The DUF448 domain-containing protein from Helicobacter saguini posed a problem of mixed chemistry. At the site considered here, hydrophobic side chains lay among lysines, glutamates and loops with exposed backbone. A binder had to cover the nonpolar patches without leaving the neighboring polar groups short of partners.

The target sequence was: MRTCIACRKKELQKSLIRLKIEKKIRLYNGFGRSFYLCKECLNSDNSLKSLKKIAKSNDVSEQLKEIREICQQL

The starting binder, a 121-residue nanobody, was: QVQLVESGGGLVQAGGSLRLSCAASGFTSRNSVMWWYRQAPGKEREWVAAINGNGNKTWYADSVKGRFTISRDNAKNTVYLQMNSLKPEDTAVYYCNVIKRRHGYGGDYYWGQGTQVTVSA

Predicted starting complex, target first:
């Protein structure tokens, strides 16, 4: 079980998107510190405030659009 | 066994070009998003480019847009990175990477050994 960083709900790890910060928000690649986002928070704006703090960035909305597009291809 | 083997690195003058290859084995790569990363001395590994399984969608880091092109040849199970207009800042070890999904969003992460690219002024 892991916690979604945005809504704080606990879900099975396999049900969550695993991400990391590398200047921008990226899909986890096997190295370093990671965090989790549930599908609902990935696909909505209610995650933006939490993610702006973690990423220290104002263009989080654009970064999430790219992550959503890549996730559709997985 | 899943294996990724990078090749095509070398020494090149600024403004030059190189083409990197990532040969995949032990899985059918046409079903997987493939990534290129790089790591410069003293820096963290950073994402460079990605390509979807059939090759019709590509994504690039801002620092390489317009200069680098990712492509794939699924008959050869190989992904390429064409690097044009190279700068000294592009000097790094280049790695390819795949996430092999098991179920849901979970997966295993596989990396190649890397290929050195050195761009001299």
């Amino acid at each position: 079980m892991r916690t979604c960083i945005a809504c704080r709900k606990k879900e099975l790890q396999k049900s969550l998107i695993r991400l990391k910060i590398e200047k921008k928000i990226r899909l986890y690649n096997g190295f370093g510190r990671s965090f989790y986002l549930c599908k609902e928070c990935l696909n909505s704006d209610n995650s933006l405030k939490s993610l702006k703090k973690i990423a220290k960035s104002n263009d989080v909305s654009e970064q999430l659009k790219e992550i959503r597009e890549i996730c559709q291809q997985l | 066994q899943v294996q990724l083997v990078e090749s095509g690195g070398g020494l090149v003058q600024a403004g030059g070009s190189l083409r990197l290859s990532c040969a995949a084995s032990g899985f059918t790569s046409r079903n997987s998003v493939m990534w290129w990363y790089r790591q410069a001395p003293g820096k963290e590994r950073e994402w460079v480019a990605a390509i979807n399984g059939n090759g019709n969608k590509t994504w690039y880091a801002d620092s390489v847009k317009g200069r680098f092109t990712i492509s794939r040849d699924n008959a050869k199970n190989t992904v390429y990175l064409q690097m044009n207009s190279l700068k000294p800042e592009d000097t790094a070890v280049y790695y390819c990477n795949v996430i092999k999904r098991r179920h849901g969003y979970g997966g295993d992460y596989y990396w190649g050994q890397g290929t050195q690219v050195t761009v001299s002024a």

Numbering ran sequentially along each chain and followed no antibody scheme. All structures were computed, and computation rather than measurement also decided whether a swap strengthened, weakened or maintained binding.

In the starting model, the binder's CDR1 and CDR2 met the target's helix from E66 to Q73, the terminal L74 and the strand residue L27. CDR3 reached target K14 to I17, Y28 to G30 and L74, while framework residues met target K24, R26, N29 and F31. A script chose the swaps, all in the binder. Each trial modified, and was compared with, the working design, meaning the best obtained up to that point.

Trial 1 introduced Y105H/Y109R in CDR3. Y105 had lain against target S15, L16 and I17, with a hydrogen bond between its backbone and that of target K14, and Y109 had covered the target's Y28 to G30 loop. The predicted effect was much weaker binding. The variant could not be placed reliably on the target. Both replacements were more polar than tyrosine, but their effects could not be separated.

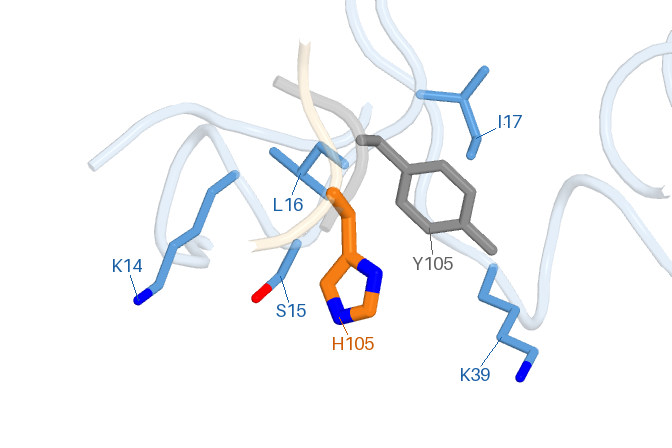
Y105H overlaid on the earlier pose near target K14 to I17 and K39, with the old side chain gray, the new one orange and target residues blue. Only one of the repeated predictions is pictured each time, with dashes for its possible hydrogen bonds; the text follows the consensus of the predictions, so the two can differ.

Trial 2 combined W59F/Y105R. Besides Y105, it replaced a CDR2 tryptophan that had rested on target E66, E69, I70 and Q73 and hydrogen-bonded to E69. For this variant, modelled binding deteriorated sharply, and no dependable complex emerged. Phenylalanine lacked the indole NH, and arginine brought positive charge toward target lysines, so either could have been responsible.

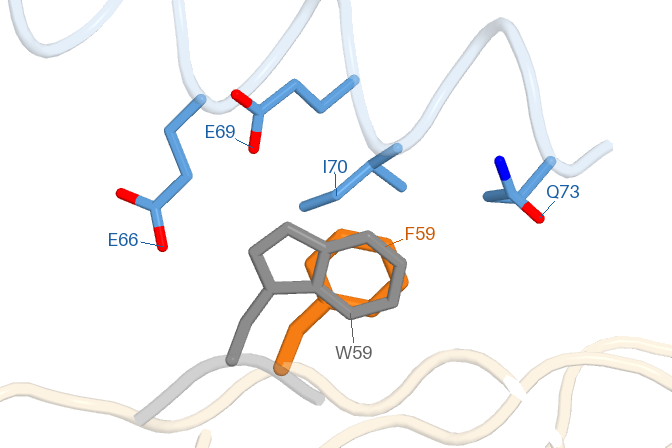
W59F beside target E66, E69, I70 and Q73.

Trial 3 made the single swap Y109E, at the ring covering target Y28, N29 and G30. The calculations indicated that it strongly disfavored complex formation, leaving the binding geometry uncertain. A glycine-containing loop offers flat backbone surface, which presumably suited an aromatic ring better than a carboxylate that is costly to remove from water.

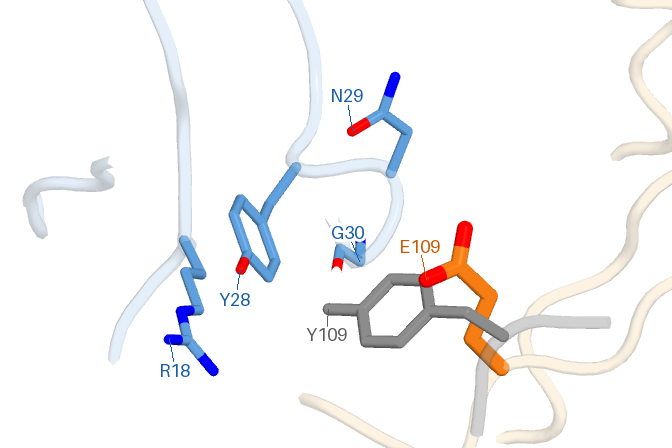
Y109E with target R18, Y28, N29 and G30.

Trial 4 tested W35D in CDR1, where the tryptophan had contacted target L27. Under this swap, predicted affinity fell steeply, and no trustworthy pose was found. Aspartate probably both left a cavity and set a charge against a hydrophobic patch.

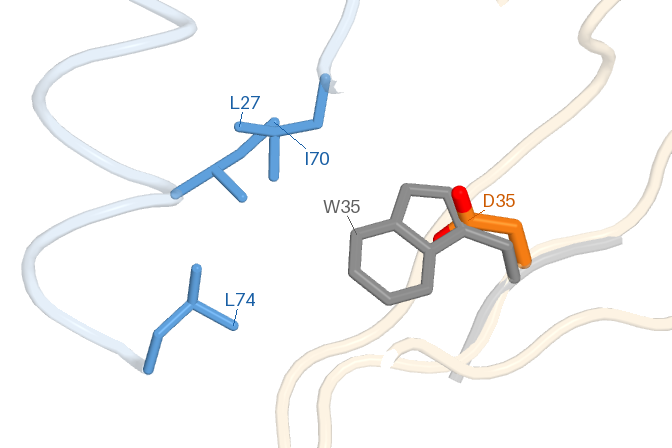
W35D facing target L27, I70 and L74.

Trial 5 paired W59R/G106I, replacing the tryptophan on the target helix and a CDR3 glycine that had only grazed target K14. The computed result was much weaker binding, without a settled arrangement of the chains. Arginine could in principle have paired with the helix's glutamates, but that prospect did not offset whatever the lost indole or the branched isoleucine cost.

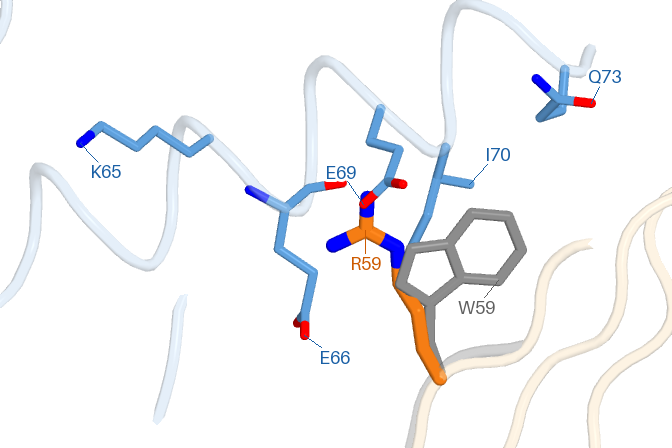
W59R overlaid on the earlier pose beside target K65, E66, E69, I70 and Q73.

Trial 6 examined V33A/G104L. V33 in CDR1 had sat against target Q73 and L74, while G104 in CDR3 had brushed target K14. Binding of this variant was predicted to deteriorate. A33 kept only a faint contact with L74, L104 came no more firmly onto K14, and binder Y105 lost its backbone hydrogen bond. The smaller residue may have loosened the fit at the target's terminus, or the leucine may have distorted CDR3.

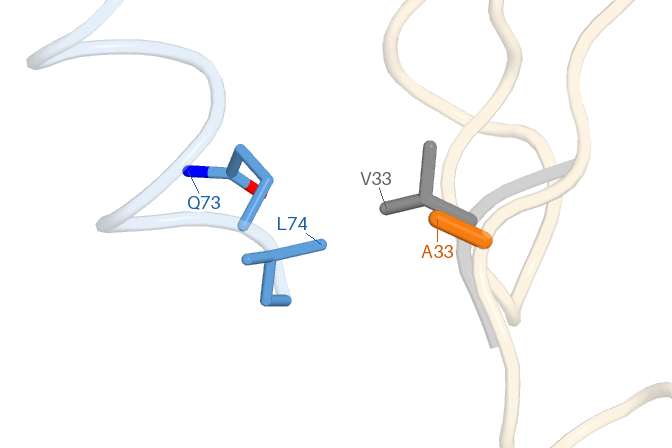
V33A next to target Q73 and L74.

Trial 7 applied N52V/Y105Q. N52 in CDR2 had touched and hydrogen-bonded to target Q73, and Y105 had bound along target K14 to I17. The calculations indicated that the pair disfavored complex formation. V52 still touched Q73 but could not form the hydrogen bond, Q105 made no lasting contact, and binder W59 slipped away from Q73. The interface appeared to loosen at two separate places.

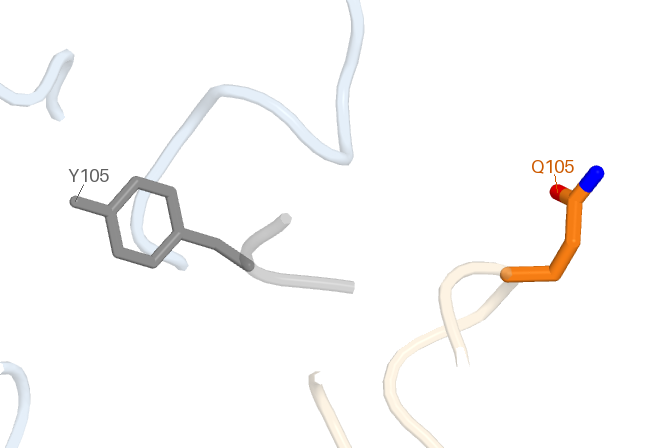
Y105Q, with the old binder overlaid on the new pose and no target residue near enough to be drawn.

Trial 8 used W59L/Y105E, replacing the aromatic residues on the target helix and on target S15 to I17. Predicted affinity dropped greatly, and the model gave no credible placement. Neither replacement offered a broad ring surface, a plausible cause that could not be assigned to one position.

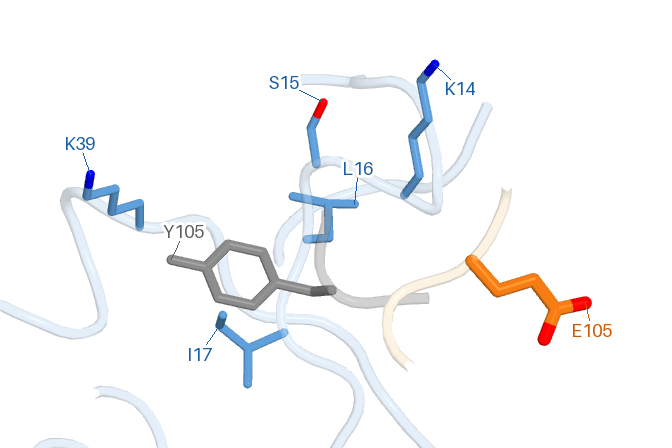
Y105E overlaid on the earlier pose near target K14 to I17 and K39.

Trial 9 introduced Y105I/Y109R at the tyrosines facing target K14 to I17 and Y28 to G30. The predicted effect was weaker binding. I105 retained only I17, while R109 touched N29 and hydrogen-bonded to the backbone of Y28. Binder R45 gained a hydrogen bond to target N29, but binder W111 lost its own to that residue, and binder W35 left target L27. The new polar contacts apparently did not repay the lost packing.

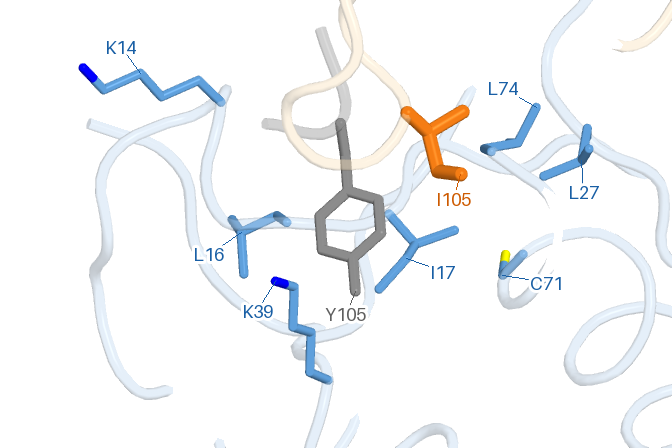
Y105I among target K14, L16, I17, L27, K39, C71 and L74.

Trial 10 tested G106L alone, at the glycine that had grazed target K14. For this variant, modelled binding improved, and it became the working design. L106 lay against target Q13 and K14, and binder Y105 also gained side contact with K14. Glutamine and lysine carry methylene groups beneath their polar tips, and leucine seemed to bury these. Replacing glycine may also have steadied the loop.

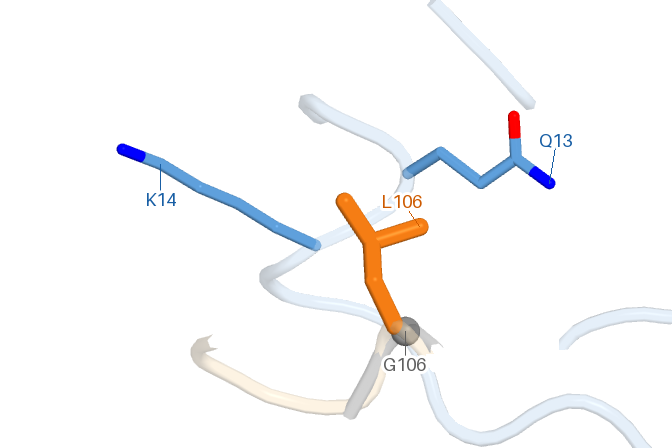
G106L beside target Q13 and K14.

Trial 11 added N52Q/R101K to that design. N52 had hydrogen-bonded to target Q73, and R101 in CDR3 had rested on target L74 and hydrogen-bonded to its backbone. The calculations indicated that these conservative swaps disfavored complex formation. Q52 preserved the Q73 contacts, whereas K101 scarcely reached L74. Binder K57 gained a salt bridge to target E69, and binder R45 a contact with target F31. The contacts pointed toward the lost guanidinium as the cause, although R101K was not tested alone.

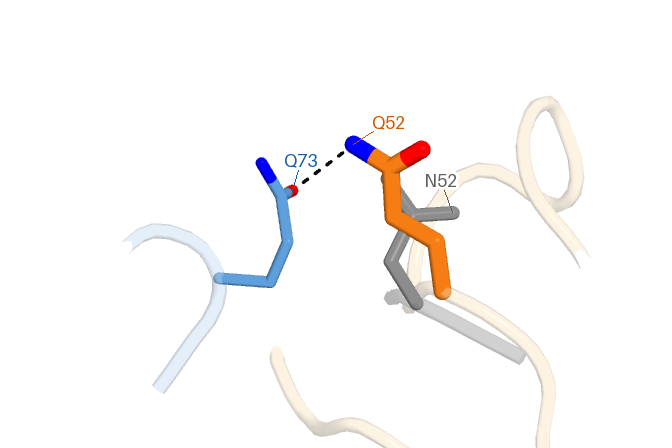
N52Q next to target Q73.

Trial 12 made the swap V33S, at the valine against target Q73 and L74. Under it, predicted affinity went down sharply, and the complex could no longer be modelled with confidence. Together with the earlier alanine variant, this suggested that the position needed enough nonpolar bulk to meet L74.

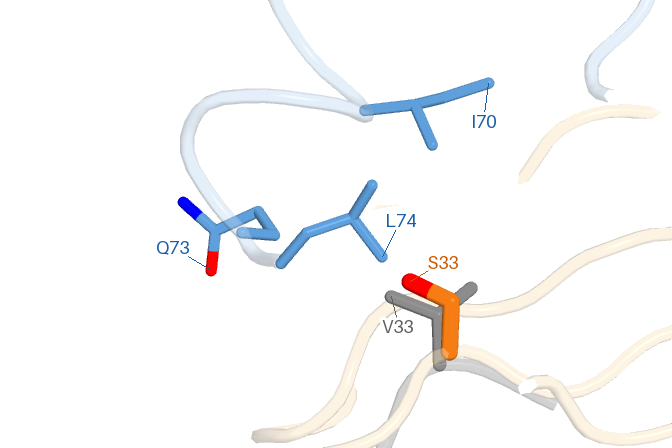
V33S with target I70, Q73 and L74.

Trial 13 combined W59Y/Y109I, at the tryptophan on the target helix and the tyrosine over target Y28 to G30. The predicted consequence was much weaker binding, with the pose left unresolved. Tyrosine may not have matched the indole's size and hydrogen-bond geometry, or branched isoleucine may have fitted poorly on the flat loop.

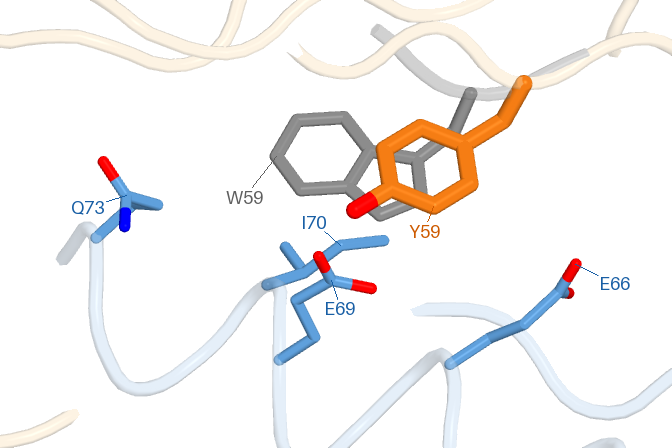
W59Y against target E66, E69, I70 and Q73.

Trial 14 examined Y105E alone, where the tyrosine now lay along target K14 to I17. Binding was predicted to deteriorate. E105 touched target Q13 and K14 and hydrogen-bonded to the K14 backbone, but abandoned S15 to I17. Binder H103 and L106 both left K14, with L106 moving from Q13 to target L74. Binder R45 and W47 gained contacts with target F31 and E22, respectively. The tyrosine thus appeared to hold its CDR3 neighbors in place as well as covering the target.

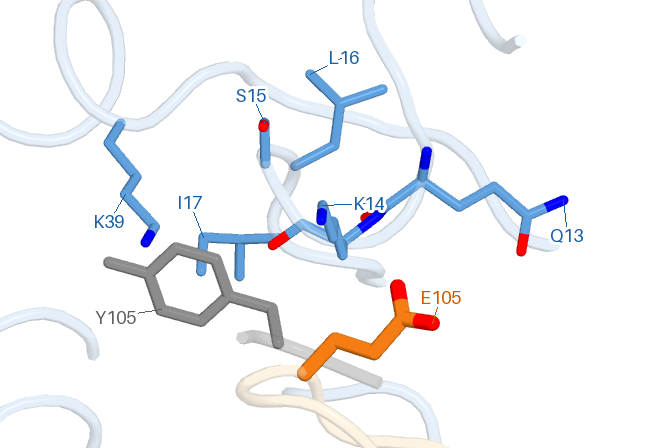
Y105E near target Q13 to I17 and K39.

Trial 15 introduced N97S/G107Y in CDR3. N97 had made only a glancing contact with target N29, and G107 had no persistent partner. The calculations indicated that the pair favored complex formation, and both swaps entered the working design. S97 stayed clear of the target, while Y107 settled against target L74, which binder R101 now held only by its hydrogen bond. Covering the leucine with a ring was a plausible source of the gain, though the serine may have contributed.

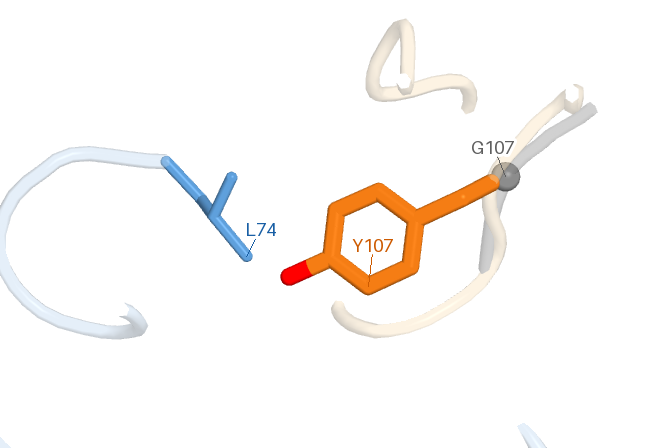
G107Y beside target L74.

Trial 16 tested W35F/Y109D. In the working design, W35 contacted target I70 and L74, and Y109 still covered target Y28 to G30. Predicted affinity declined steeply. F35 only skimmed target L27, and D109 made little contact with the loop. Both side chains were probably too small for their places, and aspartate repeated the charge that had fared badly in Y109E.

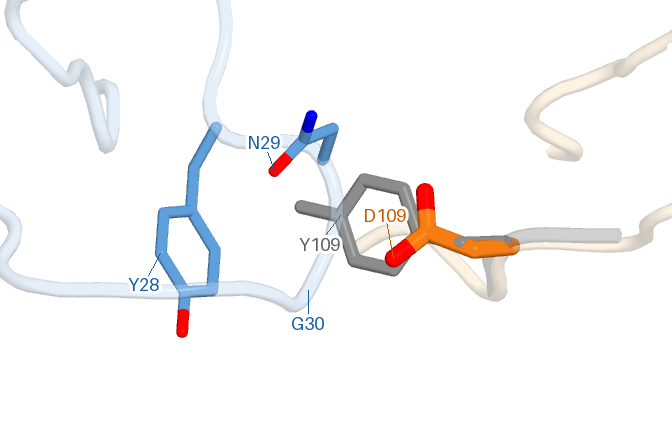
Y109D over target Y28, N29 and G30.

Trial 17 applied R30S/I99T. R30 in CDR1 had no stable contact with the target, and I99 in CDR3 had lightly touched target Y28. The predicted effect was stronger binding, and both swaps were carried forward. S30 remained out of contact, while T99 met target L74. Binder K57 reached target Q73, and binder W47 took over target E66 from W59. The smaller threonine may have allowed closer seating, but the contacts did not reveal whether removing the arginine mattered.

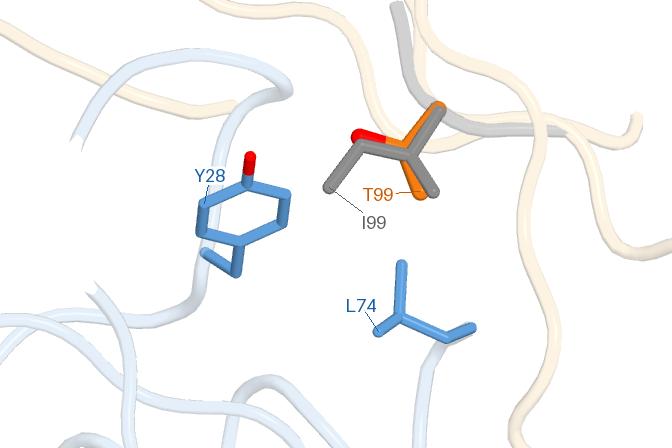
I99T with target Y28 and L74.

Trial 18 used Y105I/Y109S, again at the tyrosines along target K14 to I17 and Y28 to G30. For this variant, modelled binding deteriorated greatly. I105 kept the backbone hydrogen bond and the contacts with S15 to I17, and reached target K39, whereas S109 retained only N29. Binder Y107 gained target I17, and target E66 passed back from binder W47 to W59. The uncovered loop seemed the likelier cause, although I105 also lost packing against K14.

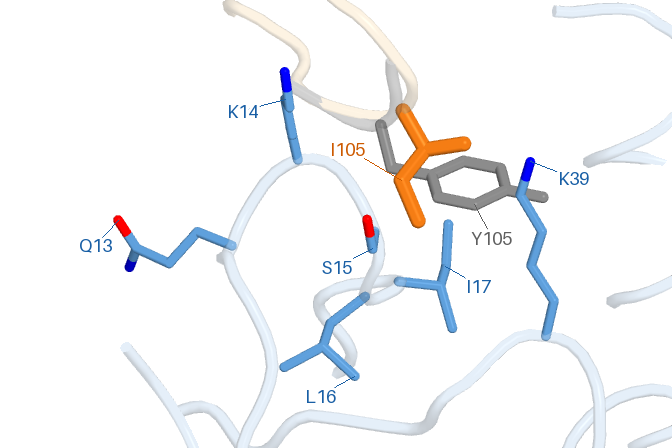
Y105I near target Q13 to I17 and K39.

The best design overall was that of trial 17, carrying R30S/N97S/I99T/G106L/G107Y. Its interface was modelled with confidence, and it was predicted to bind far better than the starting nanobody.

Its sequence was: QVQLVESGGGLVQAGGSLRLSCAASGFTSSNSVMWWYRQAPGKEREWVAAINGNGNKTWYADSVKGRFTISRDNAKNTVYLQMNSLKPEDTAVYYCSVTKRRHGYLYDYYWGQGTQVTVSA

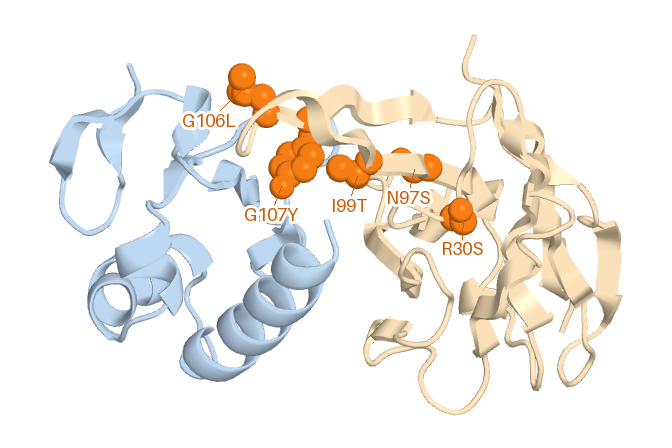
The final complex, with the target pale blue, the binder pale orange and side chains differing from the start as orange spheres.

The predictions favored keeping the binder's large aromatic residues: Y105 along target K14 to I17, Y109 over target Y28 to G30, W35 against target L27 and I70, and W59 on the target helix. Single swaps supported the first three, whereas W59 was only ever changed alongside another residue. They also favored nonpolar bulk at V33 and, less directly, hydrogen bonds from N52 to target Q73 and from R101 to the backbone of target L74. The framework contributed untested contacts, including Y37 and W111 at target N29, W47 at target R26, and salt bridges from E46 and D62 to target K23 and K24.

The predicted gains came where little contact had existed. Leucine at binder position 106 suited the stems of target Q13 and K14, and tyrosine at 107 and threonine at 99, each introduced with a second swap, surrounded target L74. The predictions argued against acidic residues at binder positions 35, 105 and 109, against shrinking V33, and against trading established aromatic packing for new polar contacts.